The target is a DUF4314 domain-containing protein from Actinomycetes.

Target sequence: MTPGQRVRLIATSYPYTTLRPGVLGTVAFVDDLGTVHVDWDTGSNLGLIPGEDSWETLPTEKPEK

Starting nanobody, numbered sequentially along its chain: EVQLVESGGGLVQPGGSLRLSCAASGSTFGVIIMAWYRQAPGKGRELVAGIGFLGSTKYADSVKGRFTISRDNAKNTLYLQMNSLRPEDTAVYYCAFKVPTPGNERFVKYWGQGTLVTVSS

The predicted pose of the binder on its target:
């Protein structure tokens, strides 16, 4: 994961989240634990834990041949 | 507000074992990530091990196979079982907890004060 990548949330392990599946966000950084910090479009900054949370990456650039 | 207290450090011979504990007090709803870090004199802080909300683990290569991280969510307590200790494991060990705020879900990181582990013959 790199800063600026767009992601769509599939599922989070945090039971009290306000996020819904399908919400979009932008990767801010990946920390030393491997946590993917995301600036969600809803305003949340909830991080994603590889192996516990699910997301998909979206194309962040226009298509090129 | 969360406060973290480490315990279990001490002096041990090479090849020995220690078990570190980190107990949390205060409101700990939704502690998502717990980790152990260490810092030897004159060196930078390094990650030792981390554990996620569902128990996924990550270890520094230098400790894999020797150290085991675990957590007890009912007690909000973090553990580090250290086996086959070596002199290069000598450091102050710190626990860290990452807790999201309920409203905006920002991680707030809390650090303990540290517990000294000395491995020497």
């Amino acid at each position: 994961m790199t800063p600026g990548q767009r992601v769509r949330l599939i599922a989070t392990s945090y039971p009290y989240t306000t996020l819904r599946p399908g919400v979009l966000g932008t990767v801010a950084f990946v920390d030393d634990l491997g946590t993917v910090h995301v600036d969600w479009d809803t305003g949340s900054n909830l991080g994603l834990i590889p192996g516990e949370d699910s997301w998909e990456t979206l194309p962040t650039e226009k298509p090129e041949k | 507000e969360v406060q973290l207290v480490e315990s279990g450090g001490g002096l041990v011979q090479p090849g020995g074992s220690l078990r570190l504990s980190c107990a949390a007090s205060g409101s700990t709803f939704g502690v998502i990530i717990m980790a152990w870090y260490r810092q030897a004199p004159g060196k930078g802080r390094e990650l030792v091990a981390g554990i996620g909300f569902l128990g996924s683990t990550k270890y520094a290569d230098s400790v894999k196979g020797r150290f085991t991280i675990s957590r007890d969510n009912a007690k909000n307590t973090l553990y580090l079982q250290m086996n086959s200790l070596r002199p290069e494991d000598t450091a102050v060990y710190y626990c860290a907890f990452k807790v999201p705020t309920p409203g905006n879900e920002r991680f707030v990181k809390y650090w303990g004060q540290g517990t000294l582990v000395t491995v020497s013959s």

Every structure and outcome here is a computed prediction, with no laboratory measurement behind it.

## Variant 1

Q: In the binder's CDR3, Pro100 grazes target Tyr14, and Glu105 hydrogen-bonds to target Thr17, Thr18 and Ser44. How does P100V with E105V compare with the start?

A: It probably matches the start, which remains the working design. Val100 packs against target Leu46, and Val105 bonds through its backbone to Ser44 and Asn45, perhaps offsetting the lost glutamate bonds.

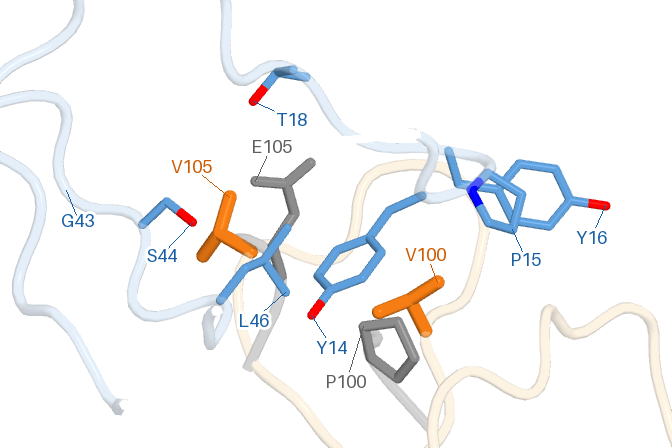
P100V and E105V near target Tyr14, Ser44 and Leu46, with old side chains gray, new ones orange and target residues blue. Throughout, dashed lines are the polar contacts of just the one model drawn; the text goes by what most predictions agree on, which may be fewer bonds.

## Variant 2

Q: CDR1's Ile32 rests on target Tyr14 and Ile49, while binder Pro100 grazes Tyr14. With I32R and P100L, is binding up, down or flat?

A: Up, by prediction, and both edits stay. Arg32 keeps that packing and adds a hydrogen bond to target Ser13 and a salt bridge with Asp53. Leu100 touches target Tyr14 and Leu46. Either edit could contribute.

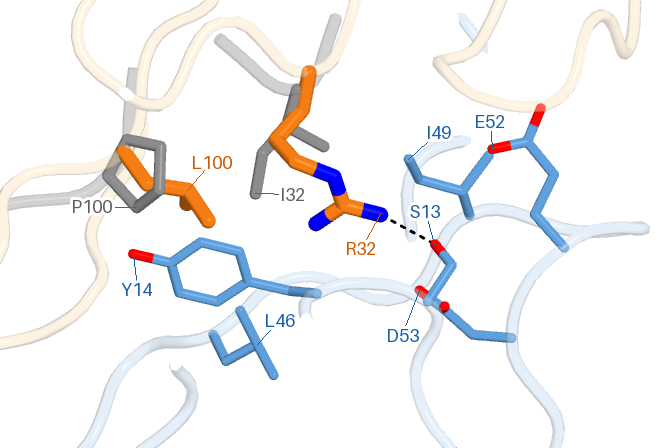
I32R and P100L near target Tyr14, Leu46 and Asp53.

## Variant 3

Q: Binder Glu105 bonds to target Thr17, Thr18 and Ser44, and binder Phe107 lies against target Thr35, His37 and Gly47. Would E105V with F107S compromise the hold?

A: Yes, the predicted hold weakens, and both are dropped. No reliable pose emerges. E105V was tolerated earlier, suggesting the serine or the changed surroundings matter.

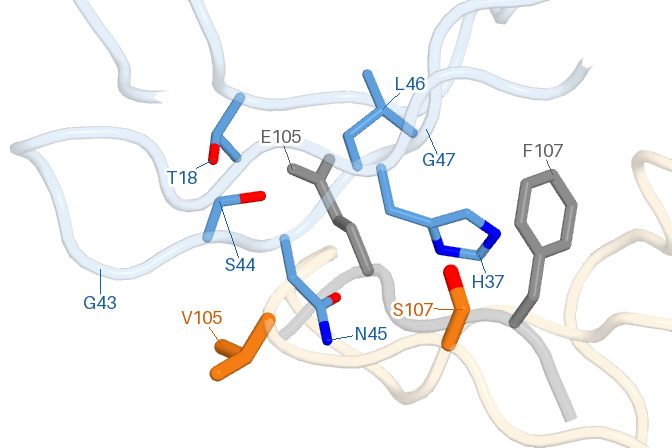
E105V and F107S near target Thr18, His37 and Ser44.

## Variant 4

Q: CDR1's Ile33 sits against target Thr35 and Ile49, and binder Phe107 against Thr35, His37 and Gly47. Would I33P with F107N make binding worse or better?

A: Far worse in the model, so neither stays. The binder's placement is uncertain. Proline may distort CDR1, and asparagine offers less packing surface.

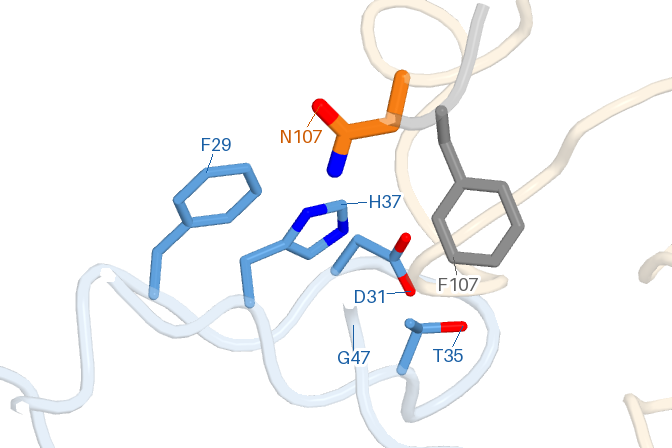
F107N, laid onto the earlier design's pose, near target Thr35 and His37.

## Variant 5

Q: In CDR2, Gly52 brushes target Glu52, while Leu54 packs on target Ser13 and Glu52. Do G52Y and L54S diminish binding?

A: Yes, predicted binding is diminished, and both are discarded. Tyr52 reaches target Ile49 and Glu52, but Ser54 trades packing for a hydrogen bond to Glu52. Binder Phe53 also loses its backbone bond there, so the loop may sit less well.

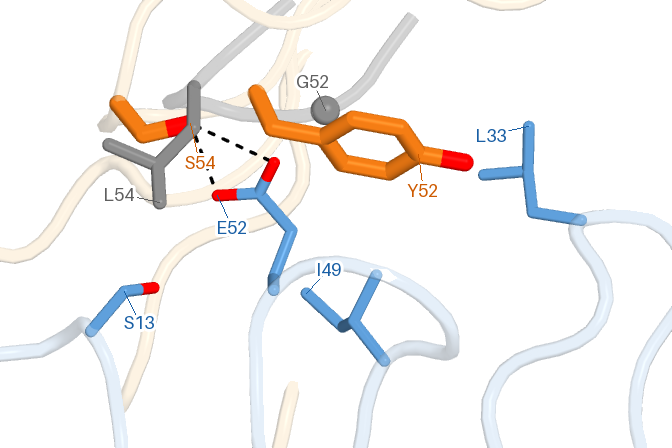
G52Y and L54S near target Ser13, Ile49 and Glu52.

## Variant 6

Q: Binder Phe29 touches target Tyr16, binder Gly50 skims target Leu33, and CDR3's Lys98 pairs with target Asp31 and bonds to Thr35. How do F29I, G50D and K98R fare?

A: They probably fall far short of the working design and are dropped. Without a dependable pose the cause is unclear, though aspartate may be unwelcome beside the target's nonpolar Leu33.

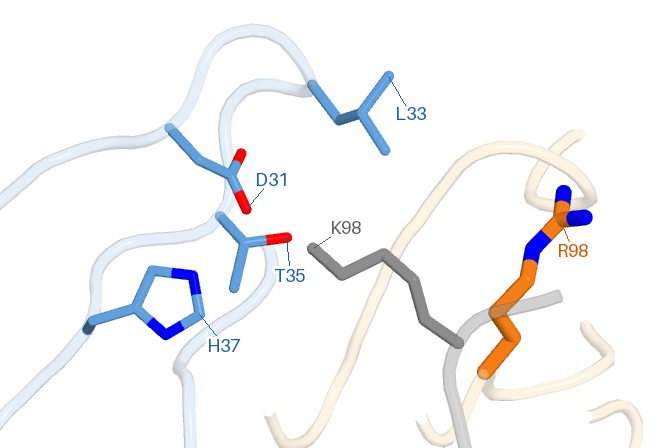
K98R near target Asp31 and Thr35.

## Variant 7

Q: Binder Lys98 forms a salt bridge with target Asp31, and binder Phe107 covers target Thr35, His37 and Gly47. With K98E and F107P, is binding up, down or flat?

A: The prediction is up, and both carry forward. Glu98 puts like charge beside target Asp31, and Pro107 only grazes His37 and Asn45. These contacts do not explain the gain; perhaps proline steadies CDR3.

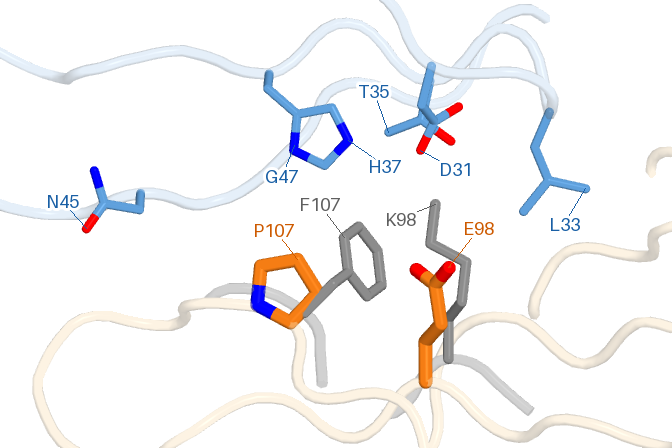
K98E and F107P near target Asp31 and His37.

## Variant 8

Q: Binder Arg32 contacts target Ser13, Tyr14 and Asp53, among others, and binder Glu105 bonds to Thr17, Thr18 and Ser44. Would R32I with E105D loosen the hold?

A: Yes, the modelled hold is far weaker, so neither is kept. Ile32 touches only target Tyr14, and the shorter Asp105 loses Thr17 and Leu46. Either loss of reach could matter.

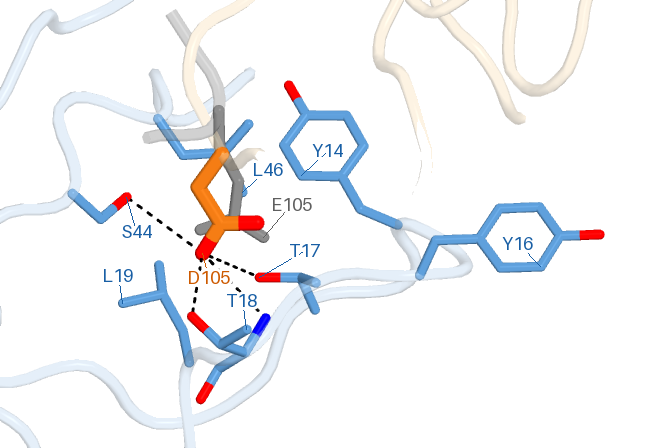
E105D near target Thr17, Thr18 and Ser44.

## Variant 9

Q: Binder Arg32 pairs with target Asp53, and CDR2's Ser56 hydrogen-bonds to target Glu52. Would R32I with S56T be worse or better?

A: Far worse for predicted binding, and the working design stands. Thr56 preserves serine's contacts, while Ile32 again retains only target Tyr14. That points to the arginine's salt bridge and hydrogen bonds as the costly loss.

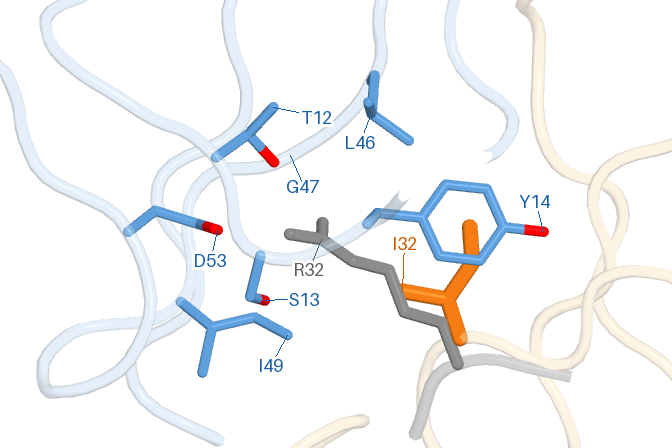
R32I near target Ser13, Tyr14 and Asp53.

## Variant 10

Q: CDR1's Ala35 and CDR2's Gly52 lightly touch target Leu33 and Glu52, respectively. Do A35W and G52A diminish binding?

A: Yes, greatly in the model, and both are dropped. Trp35 meets target Leu33 and Ala52 meets Ile49, but the binder's framework Tyr37 stops packing on target Asp32. The bulky tryptophan may crowd this patch.

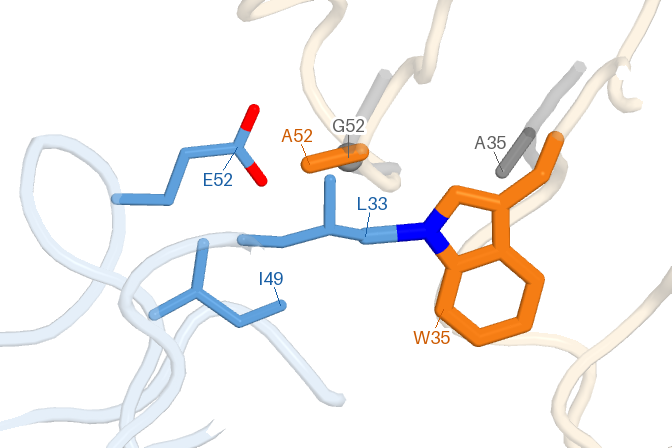
A35W and G52A near target Leu33 and Ile49.

## Variant 11

Q: Binder Phe29 rests on target Tyr16, and binder Gly52 brushes target Glu52. How does F29S with G52K compare?

A: It probably outperforms the working design and replaces it. Ser29 makes no lasting contact. Lys52 packs along target Ile49 and Glu52 and bonds to Pro50's backbone. Its charge plausibly suits this acidic area, an advantage tyrosine and alanine lacked.

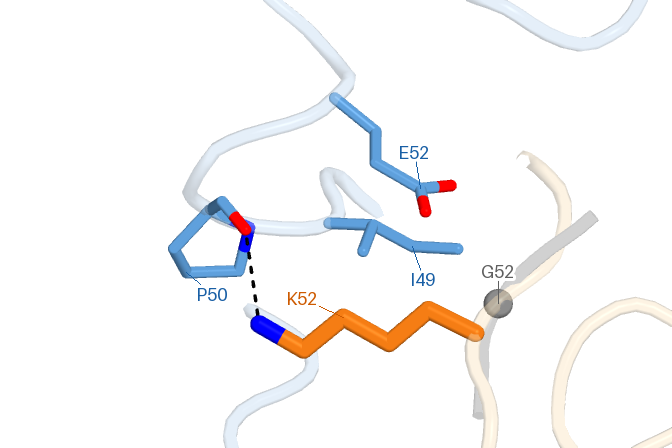
G52K near target Ile49, Pro50 and Glu52.

## Variant 12

Q: Binder Lys58 and Val99 have no stable target contacts, while CDR3's Lys109 pairs with target Asp32 and touches Leu33. With K58N, V99I and K109R, is binding up, down or flat?

A: Up, as computed, and all three stay. Asn58 and Ile99 also lack stable contacts. Arg109's broad charged tip bridges both target Asp31 and Asp32, making it the likeliest contributor.

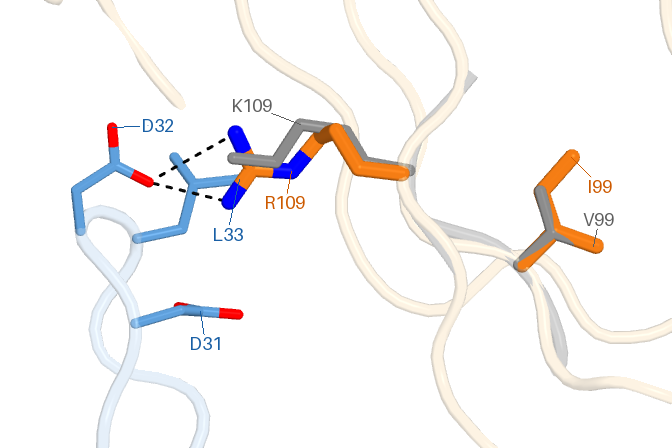
K109R and V99I with target Asp31, Asp32 and Leu33.

## Variant 13

Q: CDR2's Phe53 lies along target Ser13, Tyr14 and Pro15 and bonds through its backbone to Glu52. Binder Pro102 has no regular contact. Would F53P with P102A compromise the hold?

A: Unlikely; the predicted hold tightens, and both are kept. Pro53 touches only target Ile49, and Ala102 makes no steady contact. Contacts alone cannot explain this, but proline may favor a useful CDR2 shape.

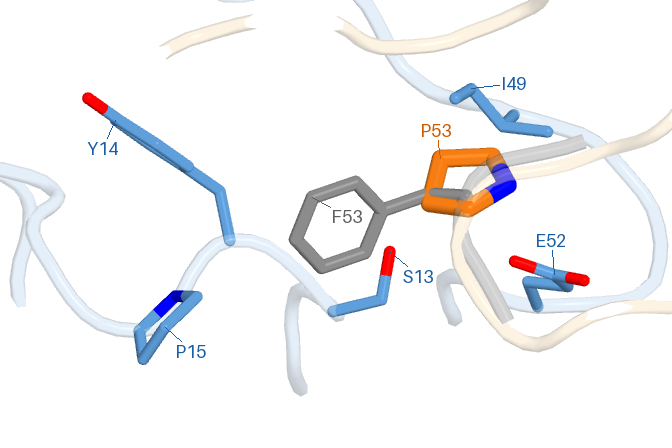
F53P near target Tyr14, Pro15 and Ile49.

## Variant 14

Q: Binder Ser29 makes no steady contact, Pro53 touches target Ile49, and binder Pro107 touches target His37. Would S29G, P53Y and P107L be worse or better?

A: Far worse, the model suggests, so none stays. Tyr53 recovers the old phenylalanine's contacts, Leu107 merely skims the target, and Gly29 stays clear. Removing two prolines and adding glycine may leave the loops too flexible.

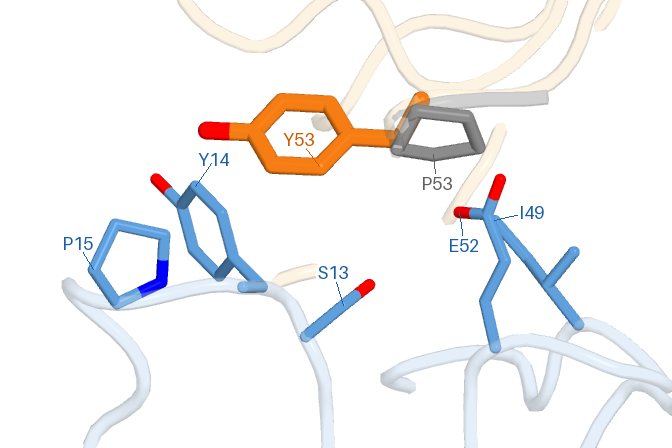
P53Y near target Ser13, Tyr14 and Pro15.

## Variant 15

Q: Binder Ser29 has no steady partner, Ala35 packs on target Leu33, and CDR3's Arg106 hydrogen-bonds to target Asn45. Do S29W, A35L and R106L diminish binding?

A: Yes, predicted binding falls sharply, and all are discarded. Trp29 reaches target Tyr16, but Leu106 touches Asn45 without the hydrogen bond. Leu35 meets target Leu33 while binder Tyr37 and Glu98 lose it, again suggesting crowding.

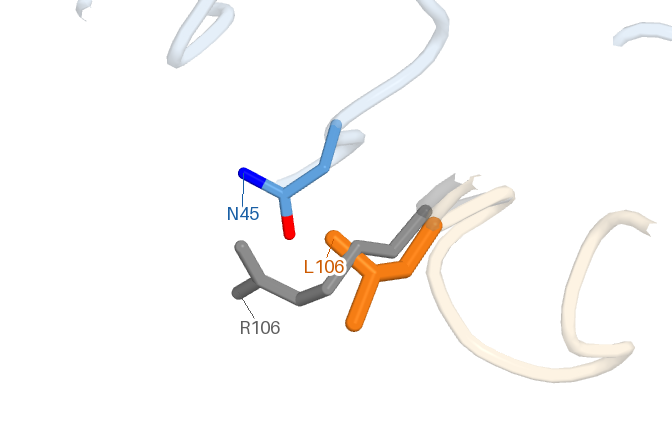
R106L beside target Asn45.

## Variant 16

Q: Binder Leu54 packs on target Ser13 and Glu52, the backbones of binder Leu54 and Gly55 bond to that glutamate, and binder Pro107 touches target His37. How do L54W, G55D and P107A fare?

A: They probably underperform by a wide margin and are dropped. Trp54 keeps only target Ser13, Asp55 makes no lasting contact, and Ala107 grazes His37. Binder Ser56 also loses its hydrogen bond to target Glu52, which the added negative charge may repel.

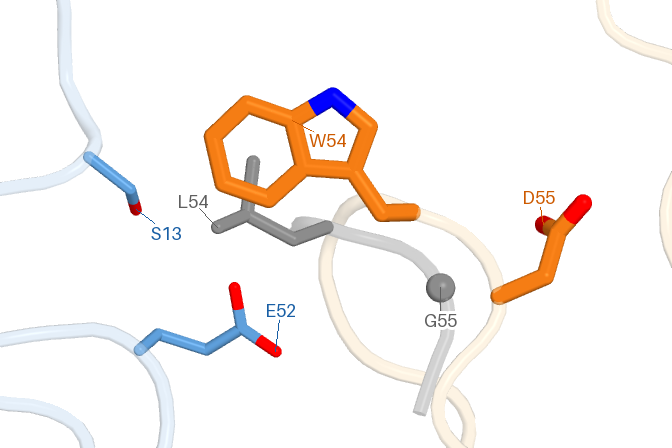
L54W and G55D near target Ser13 and Glu52.

## What this target wants

The best design is variant 13, predicted to bind far better than the start, with a confidently modelled interface. It carries F29S, I32R, G52K, F53P, K58N, K98E, V99I, P100L, P102A, F107P and K109R.

Final sequence: EVQLVESGGGLVQPGGSLRLSCAASGSTSGVRIMAWYRQAPGKGRELVAGIKPLGSTNYADSVKGRFTISRDNAKNTLYLQMNSLRPEDTAVYYCAFEILTAGNERPVRYWGQGTLVTVSS

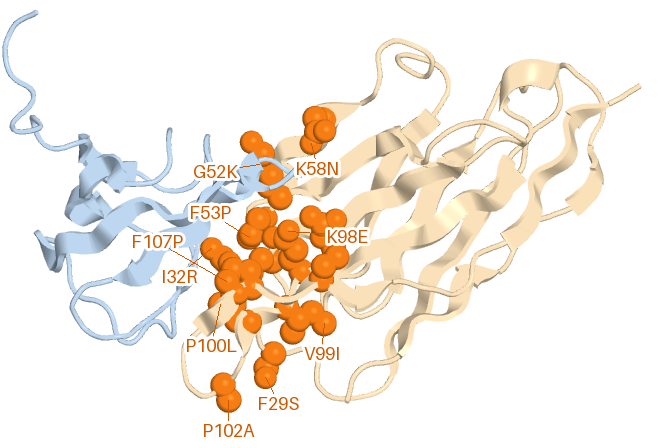
The final complex, target pale blue and binder pale orange, with side chains that differ from the start as orange spheres.

Because edits came in groups, individual credit is inferred. The predictions favor long, positive side chains near the target's acidic residues: binder Arg32 by target Ser13 and Asp53, Lys52 by target Glu52, and Arg109 by Asp31 and Asp32. Binder Glu98 is an unexplained exception.

They favor nonpolar packing from binder Ile33 and Leu100 against target Leu33, Ile49, Tyr14 and Leu46, with a small Ala35 leaving room for binder Tyr37. The binder's Leu54, Gly55 and Ser56 hold target Glu52, while its Asn104, Glu105 and Arg106 hydrogen-bond to the target loops around Thr18 and Asn45. Prolines at binder positions 53 and 107 accompany gains despite sparse contacts.

The predictions argue against bulk at binder position 35, returning Arg32 to isoleucine, replacing Leu54 or either of those prolines, and aspartate at binder positions 50 or 55.